Q: The target is UPF0147 protein GTN39_05365, from Candidatus Aenigmatarchaeota archaeon: MGKLDKAISLLEEILNDRGVPRNIKNSIEEAIQEMKAEEESENVKISTLVSVLDEASNDPNISLYARTKIWDVVSKLEDLNR

The starting nanobody, numbered sequentially along its chain, is: QVQLQESGGGLVQAGGSLRLSCTASGRTSFPLLMGWFRQAPGKEREFVATVTYTGSVTDYADSVKGRFTISRDNAKNTVYLQMNSLKPEDTAVYYCAASLRVVATSVSDIDYWGQGTQVTVSS

A: All structures and binding effects here are predicted by computation, not measured in a laboratory.

Q: In the binder's CDR2, Tyr53 contacts target Asp5, Ile8 and Glu12, while Thr54 meets target Ile8 and Ser9 and hydrogen-bonds to Glu12. Do Tyr53→Lys and Thr54→Lys together improve the binder?

A: It appears not; predicted binding worsens greatly, and no reliable pose emerges. Despite the nearby acids, long lysines probably cannot reproduce the original close fit.

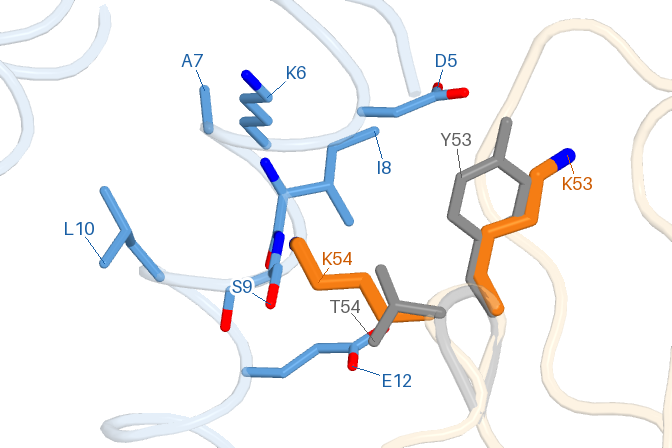
Tyr53→Lys and Thr54→Lys near target Asp5, Ile8 and Glu12, with old side chains gray, new ones orange and target residues blue. These views use one predicted model apiece and draw its polar contacts as dashes; some don't hold up in repeat predictions, and the text doesn't count them.

Q: CDR1's Phe30 rests against target Ile8, Ile32 and Lys36, its backbone bonding to Gln33. Following Phe30→Thr, how does binding compare with the starting design's?

A: It is predicted to be comparable, so the start remains the current lead. Threonine keeps only a backbone hydrogen bond, now to target Lys36, suggesting that the ring contributes little.

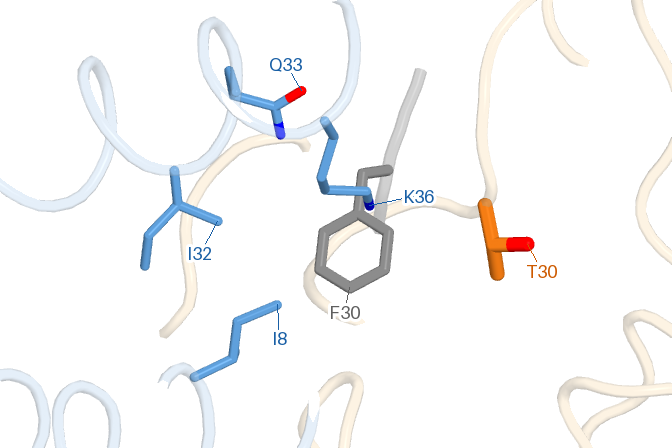
Phe30→Thr beside target Ile8, Ile32, Gln33 and Lys36.

Q: Back at binder Tyr53 and Thr54, along target Ile8 and Glu12, would a mutant with Tyr53→Gly and Thr54→Ser lose grip?

A: Yes, its modelled grip would loosen, and its placement is uncertain. Serine keeps a hydroxyl, but both substitutions remove surface that probably helps seat the loop.

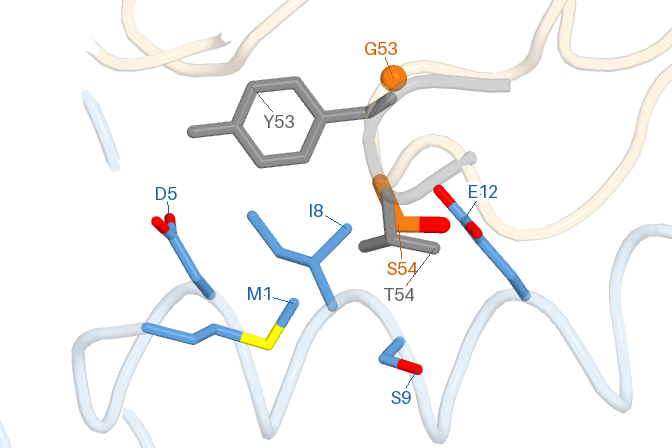
Tyr53→Gly and Thr54→Ser near target Asp5, Ile8, Ser9 and Glu12.

Q: Ser56 in CDR2 hydrogen-bonds to target Glu12. Is the binder improved by Ser56→Gly?

A: It appears not; predicted binding worsens, without a dependable pose. Glycine has no hydroxyl to offer the carboxylate and may also make the loop floppier.

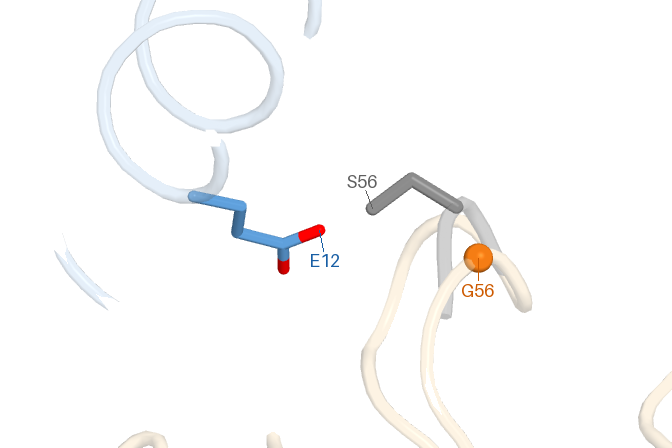
Ser56→Gly beside target Glu12.

Q: In the same loop, Thr52 hydrogen-bonds to target Glu12 and Val57 leans on target Asn16. Following Thr52→Ser and Val57→Ser, how does the binder compare?

A: It is predicted to bind far worse, with no settled position. Losing the branched side chains may loosen the fit around target Glu12, though their separate effects are unknown.

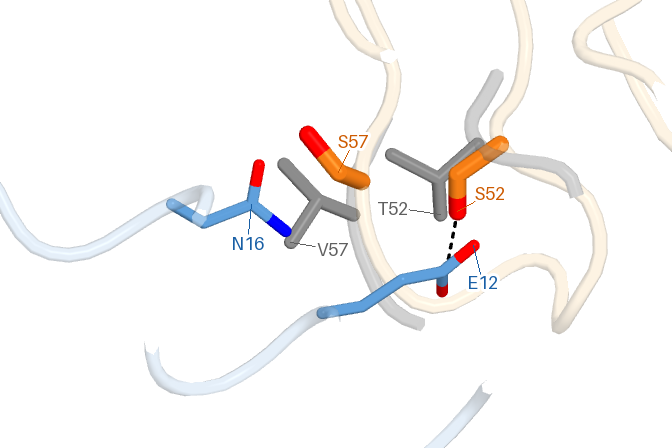
Thr52→Ser and Val57→Ser near target Glu12 and Asn16.

Q: Val103 in CDR3 makes no steady contact with the target. Would the Val103→Pro mutant lose grip?

A: No, its predicted grip would tighten greatly, and it becomes the current lead. Proline only grazes target Leu15, Asn16, Arg22 and Lys25, but binder Val102 gains a backbone hydrogen bond to target Arg22, and binder Thr52 nestles against target Glu12. Meanwhile, binder Arg101 loses its hydrogen bond to target Asn26 and its salt bridge with Glu29. Proline restricts the backbone, so it may hold CDR3 in a favorable shape.

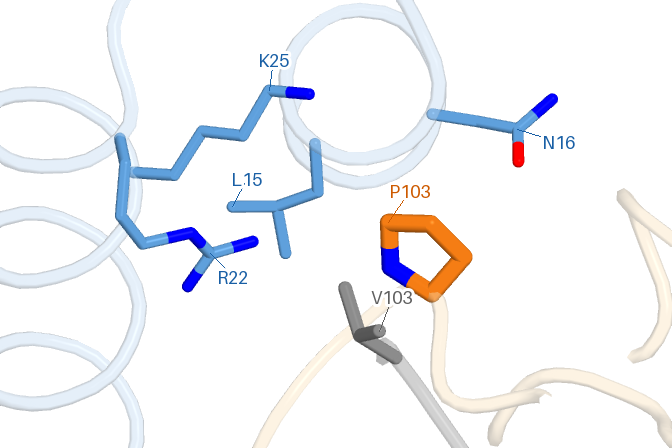
Val103→Pro near target Leu15, Asn16, Arg22 and Lys25.

Q: With Pro103 in place, binder Phe30 just brushes target Lys36. Does Phe30→Thr improve this version?

A: It appears not; predicted binding is about the same, and Phe30 stays. Threonine lies against target Lys36 and bonds to Gln33 through its backbone, which needs no particular side chain.

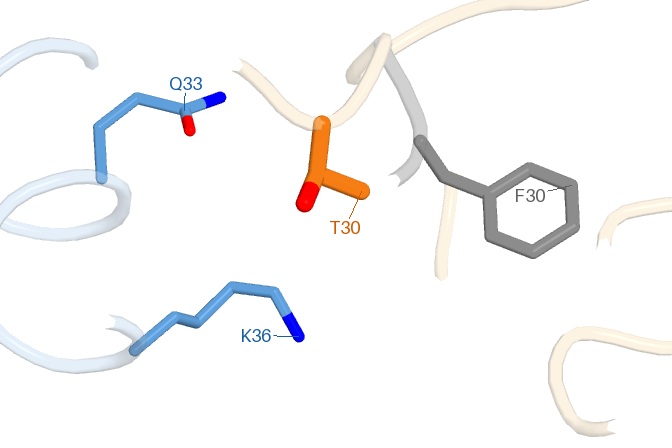
Phe30→Thr beside target Gln33 and Lys36.

Q: CDR1's Leu32 touches target Glu29 and Ile32. CDR3's Val102 touches target Leu15, with backbone bonds to Arg22 and Glu29. Following Leu32→Thr and Val102→Glu, how does the mutant compare with the current lead?

A: It binds far worse in the prediction and finds no convincing pose. Threonine shortens a nonpolar contact, while glutamate brings charge near target Leu15 and Glu29; either could be responsible.

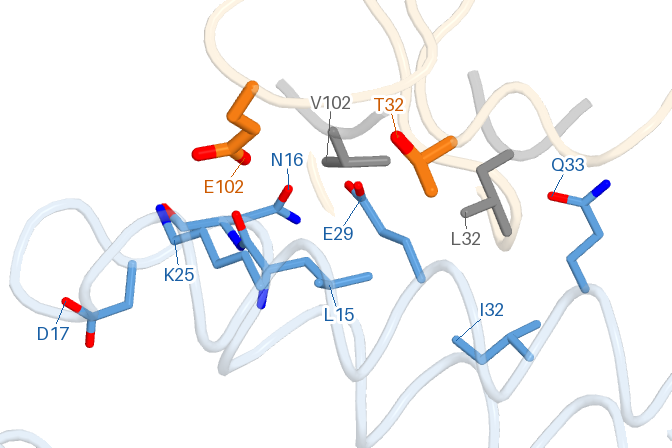
Leu32→Thr and Val102→Glu near target Leu15, Glu29 and Ile32.

Q: Binder Thr54 touches target Ile8 and Ser9, and bonds to Glu12 through both side chain and backbone. Would Thr54→Ile cost grip?

A: Yes, the predicted grip would loosen. Isoleucine keeps the packing and backbone bond and even reaches target Asp5, but the side-chain bond to Glu12 disappears. The hydroxyl seems worth more than added nonpolar surface.

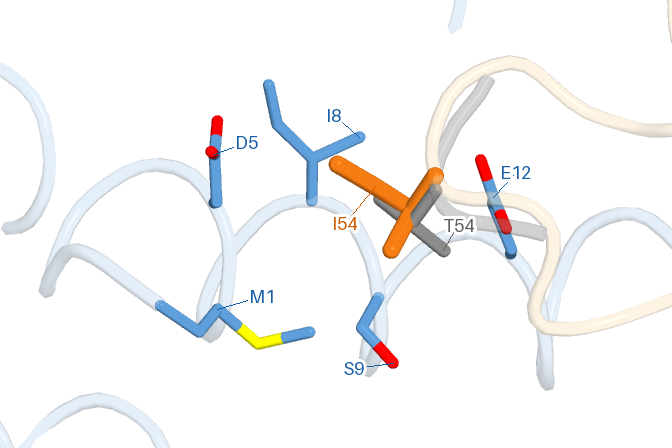
Thr54→Ile beside target Asp5, Ile8, Ser9 and Glu12.

Q: Is the binder improved by Leu32→Thr alone, where its leucine meets target Glu29 and Ile32?

A: It appears not; computed binding worsens sharply, and the pose is unreliable. This substitution is damaging even without Val102→Glu, perhaps because threonine is too short to reach the target helix.

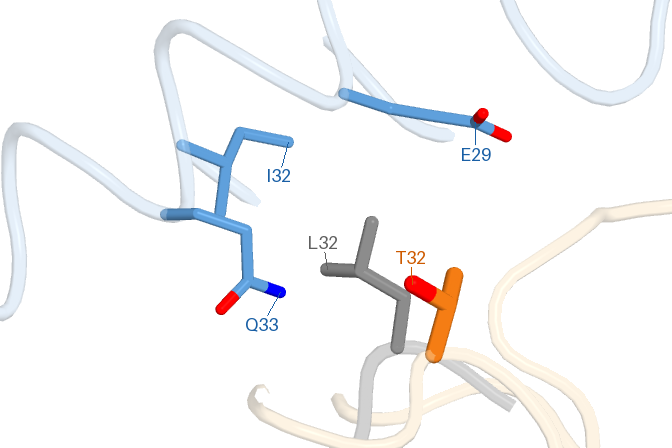
Leu32→Thr near target Glu29, Ile32 and Gln33.

Q: Besides that same Leu32, the binder has Leu100 in CDR3, skimming target Glu29 and Gln33. Following Leu32→Glu and Leu100→His, how does it compare?

A: It is expected to bind comparably, and neither substitution is kept. The glutamate forms a salt bridge with target Lys36 but sits close to the like-charged Glu12, while the histidine hydrogen-bonds to target Gln33. Gains and losses may cancel. In this pairing, at least, binder position 32 need not be hydrophobic.

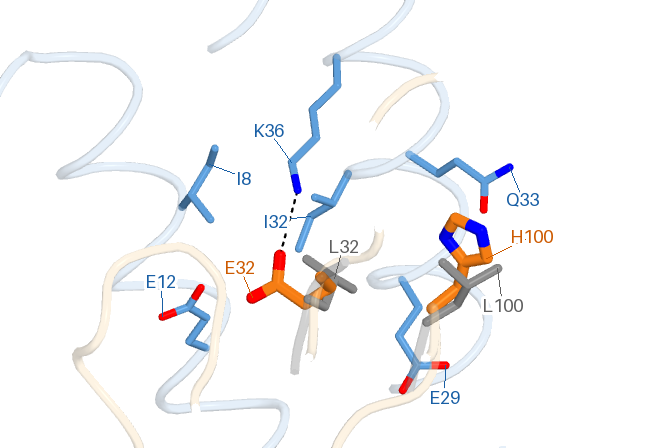
Leu32→Glu and Leu100→His near target Glu12, Glu29, Gln33 and Lys36.

Q: Binder Tyr53 now covers target Ile8 and hydrogen-bonds to Lys36, with its backbone bonded to Glu12. Would Tyr53→Gly alone lose grip?

A: Yes, the predicted grip would loosen greatly, leaving no clear pose. The ring and hydroxyl probably tie two target helices to CDR2, and glycine offers neither.

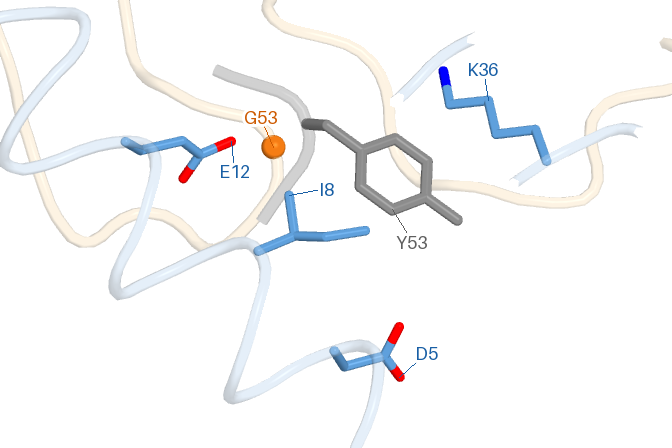
Tyr53→Gly near target Ile8, Glu12 and Lys36.

Q: Arg101 in CDR3 now simply lies against target Glu29. Is the binder improved by Arg101→His?

A: It appears so; predicted binding strengthens, and this mutant becomes the current lead. Histidine keeps the contact and adds a hydrogen bond to target Glu29. With arginine's salt bridge already gone, a compact donor may fit better, and it reduces positive charge near target Arg22.

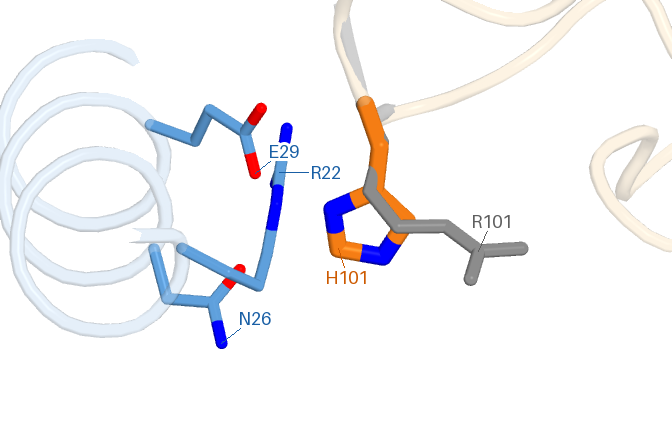
Arg101→His near target Arg22, Asn26 and Glu29.

Q: Binder Phe30 currently touches target Lys36 and bonds to Gln33 by its backbone, while binder Val57 meets target Asn16. Following Phe30→Leu and Val57→Ile, how does the mutant compare?

A: It is predicted to bind better, and both substitutions join Pro103 and His101 in the current lead. Leucine preserves phenylalanine's contacts, while isoleucine reaches target Glu12 as well as Asn16. That extra packing may help, but neither substitution is seen alone.

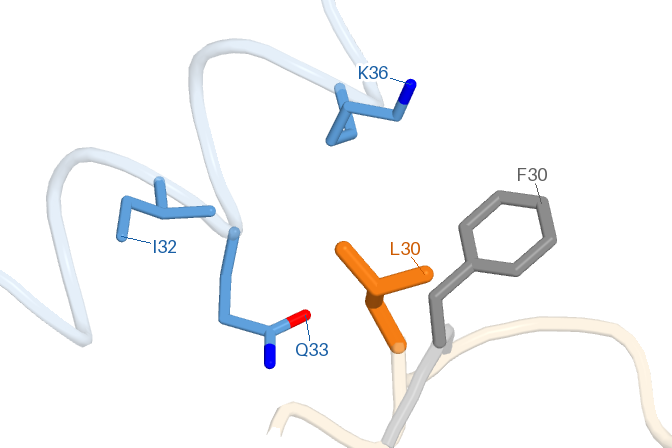
Phe30→Leu beside target Ile32, Gln33 and Lys36.

Q: Binder Thr52 hugs and hydrogen-bonds to target Glu12, and binder Pro103 lightly meets target Leu15, Asn16, Arg22 and Lys25. Would Thr52→His with Pro103→Val lose grip?

A: Yes, its computed grip would loosen greatly, with no trustworthy pose. Reversing the proline probably forfeits its earlier benefit, and histidine may also crowd target Glu12.

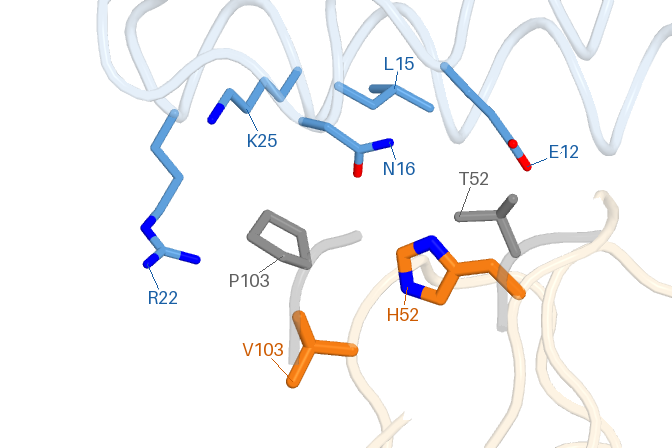
Thr52→His and Pro103→Val near target Glu12, Leu15, Asn16, Arg22 and Lys25.

Q: Binder Ser56 bonds to target Glu12, and binder Leu100 brushes target Glu29 and Gln33. Do Ser56→Arg and Leu100→Pro improve the binder?

A: It appears not; predicted binding falls steeply. Arginine trades the bond to target Glu12 for a salt bridge with Glu13, proline only grazes target Glu29, and binder Tyr53 loses its hydrogen bond to target Lys36. The lost bonds may outweigh the bridge, or proline at this position may distort CDR3.

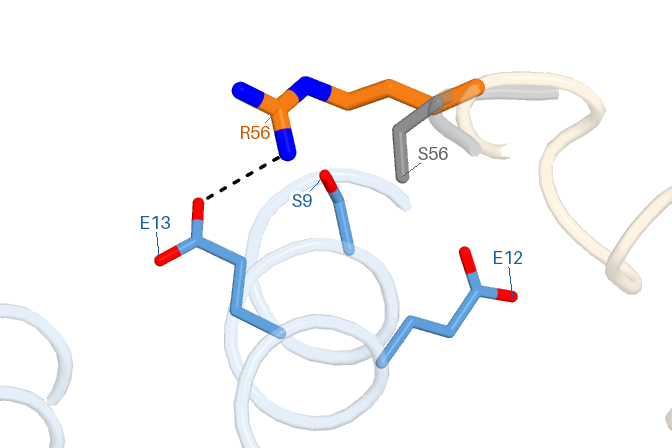
Ser56→Arg near target Ser9, Glu12 and Glu13.

Q: Following Thr52→Asp, which replaces a binder hydroxyl bonded to target Glu12, how does binding compare with the current lead's?

A: It is predicted to be far worse, and the binder's placement becomes doubtful. Aspartate puts a negative charge where a hydrogen-bond donor faced a carboxylate, so repulsion is the likely cause.

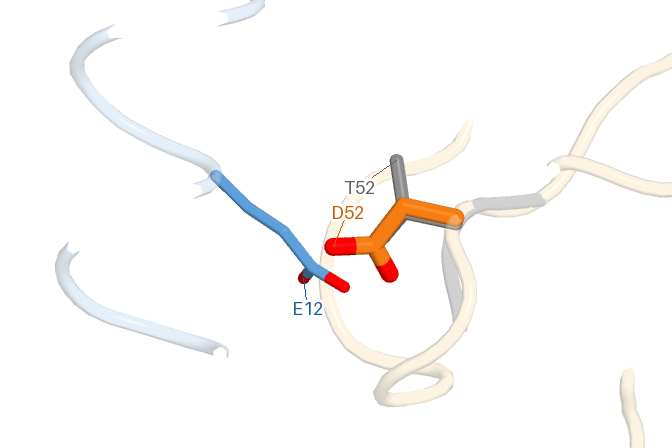
Thr52→Asp beside target Glu12.

Q: Binder Ile57 sits against target Glu12 and Asn16. Would the Ile57→His mutant lose grip?

A: No, its modelled grip stays about the same, and isoleucine is retained. Histidine keeps both contacts and adds a hydrogen bond to target Asn16, perhaps only replacing one made with water.

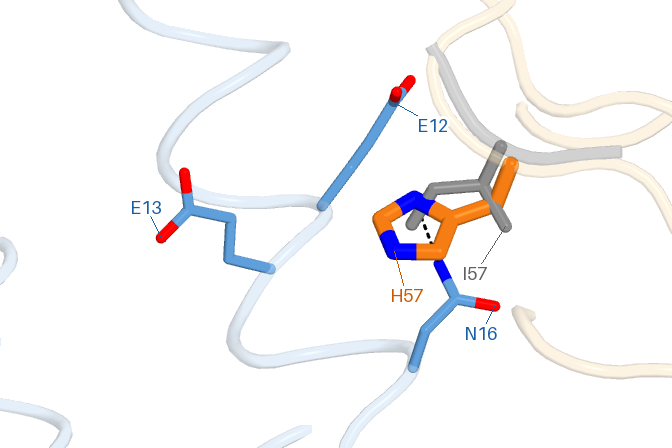
Ile57→His near target Glu12, Glu13 and Asn16.

Q: Binder Thr54 still contacts target Ile8, Ser9 and Glu12, and binder Leu100 skims target Glu29 and Gln33. Is the binder improved by Thr54→Ala with Leu100→Val?

A: It appears not; predicted binding worsens greatly. Alanine still touches target Ile8 and Ser9 but holds Glu12 only through its backbone, while valine makes the same faint contacts as leucine. The missing hydroxyl is a plausible cause, as with Thr54→Ile, though valine may contribute.

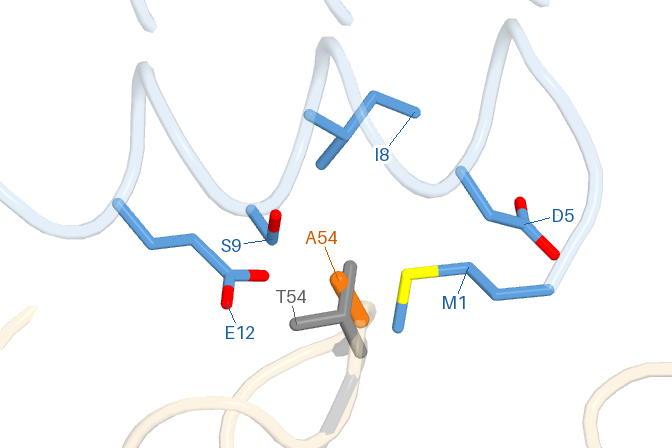
Thr54→Ala beside target Ile8, Ser9 and Glu12.

Q: Which design comes out best overall?

A: The one carrying Phe30→Leu, Val57→Ile, Arg101→His and Val103→Pro. It has a confidently modelled interface and is predicted to bind far better than the start: QVQLQESGGGLVQAGGSLRLSCTASGRTSLPLLMGWFRQAPGKEREFVATVTYTGSITDYADSVKGRFTISRDNAKNTVYLQMNSLKPEDTAVYYCAASLHVPATSVSDIDYWGQGTQVTVSS

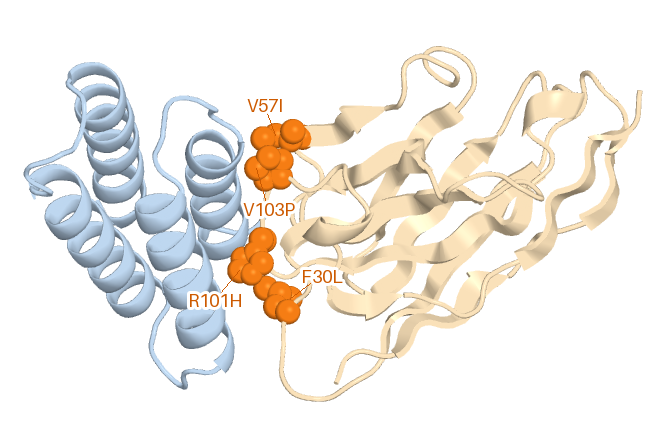
The final complex, with the target pale blue, the binder pale orange and the side chains that differ from the start as orange spheres.

Q: What does this target want from a binder?

A: The predictions favor surrounding target Glu12 with small hydroxyl side chains, supplied by binder Thr52, Thr54 and Ser56. They also favor tyrosine at binder position 53, spanning target Ile8 and Lys36, and a sizeable residue such as isoleucine or histidine at 57, against target Asn16.

In CDR3, they favor His101 bonding to target Glu29 and Pro103 apparently shaping the loop, with Val102 retained against target Leu15. In CDR1, position 30 is tolerant, whereas position 32 seems to need leucine's reach, which glutamate can supply when paired with His100.

They disfavor removing the CDR2 hydroxyls or the Tyr53 ring, placing aspartate at binder position 52, and shortening binder Leu32 to threonine. Nor do the paired substitutions that bring lysine or arginine into CDR2 help: this acidic patch appears to prefer short, well-placed hydrogen bonds to added positive charge.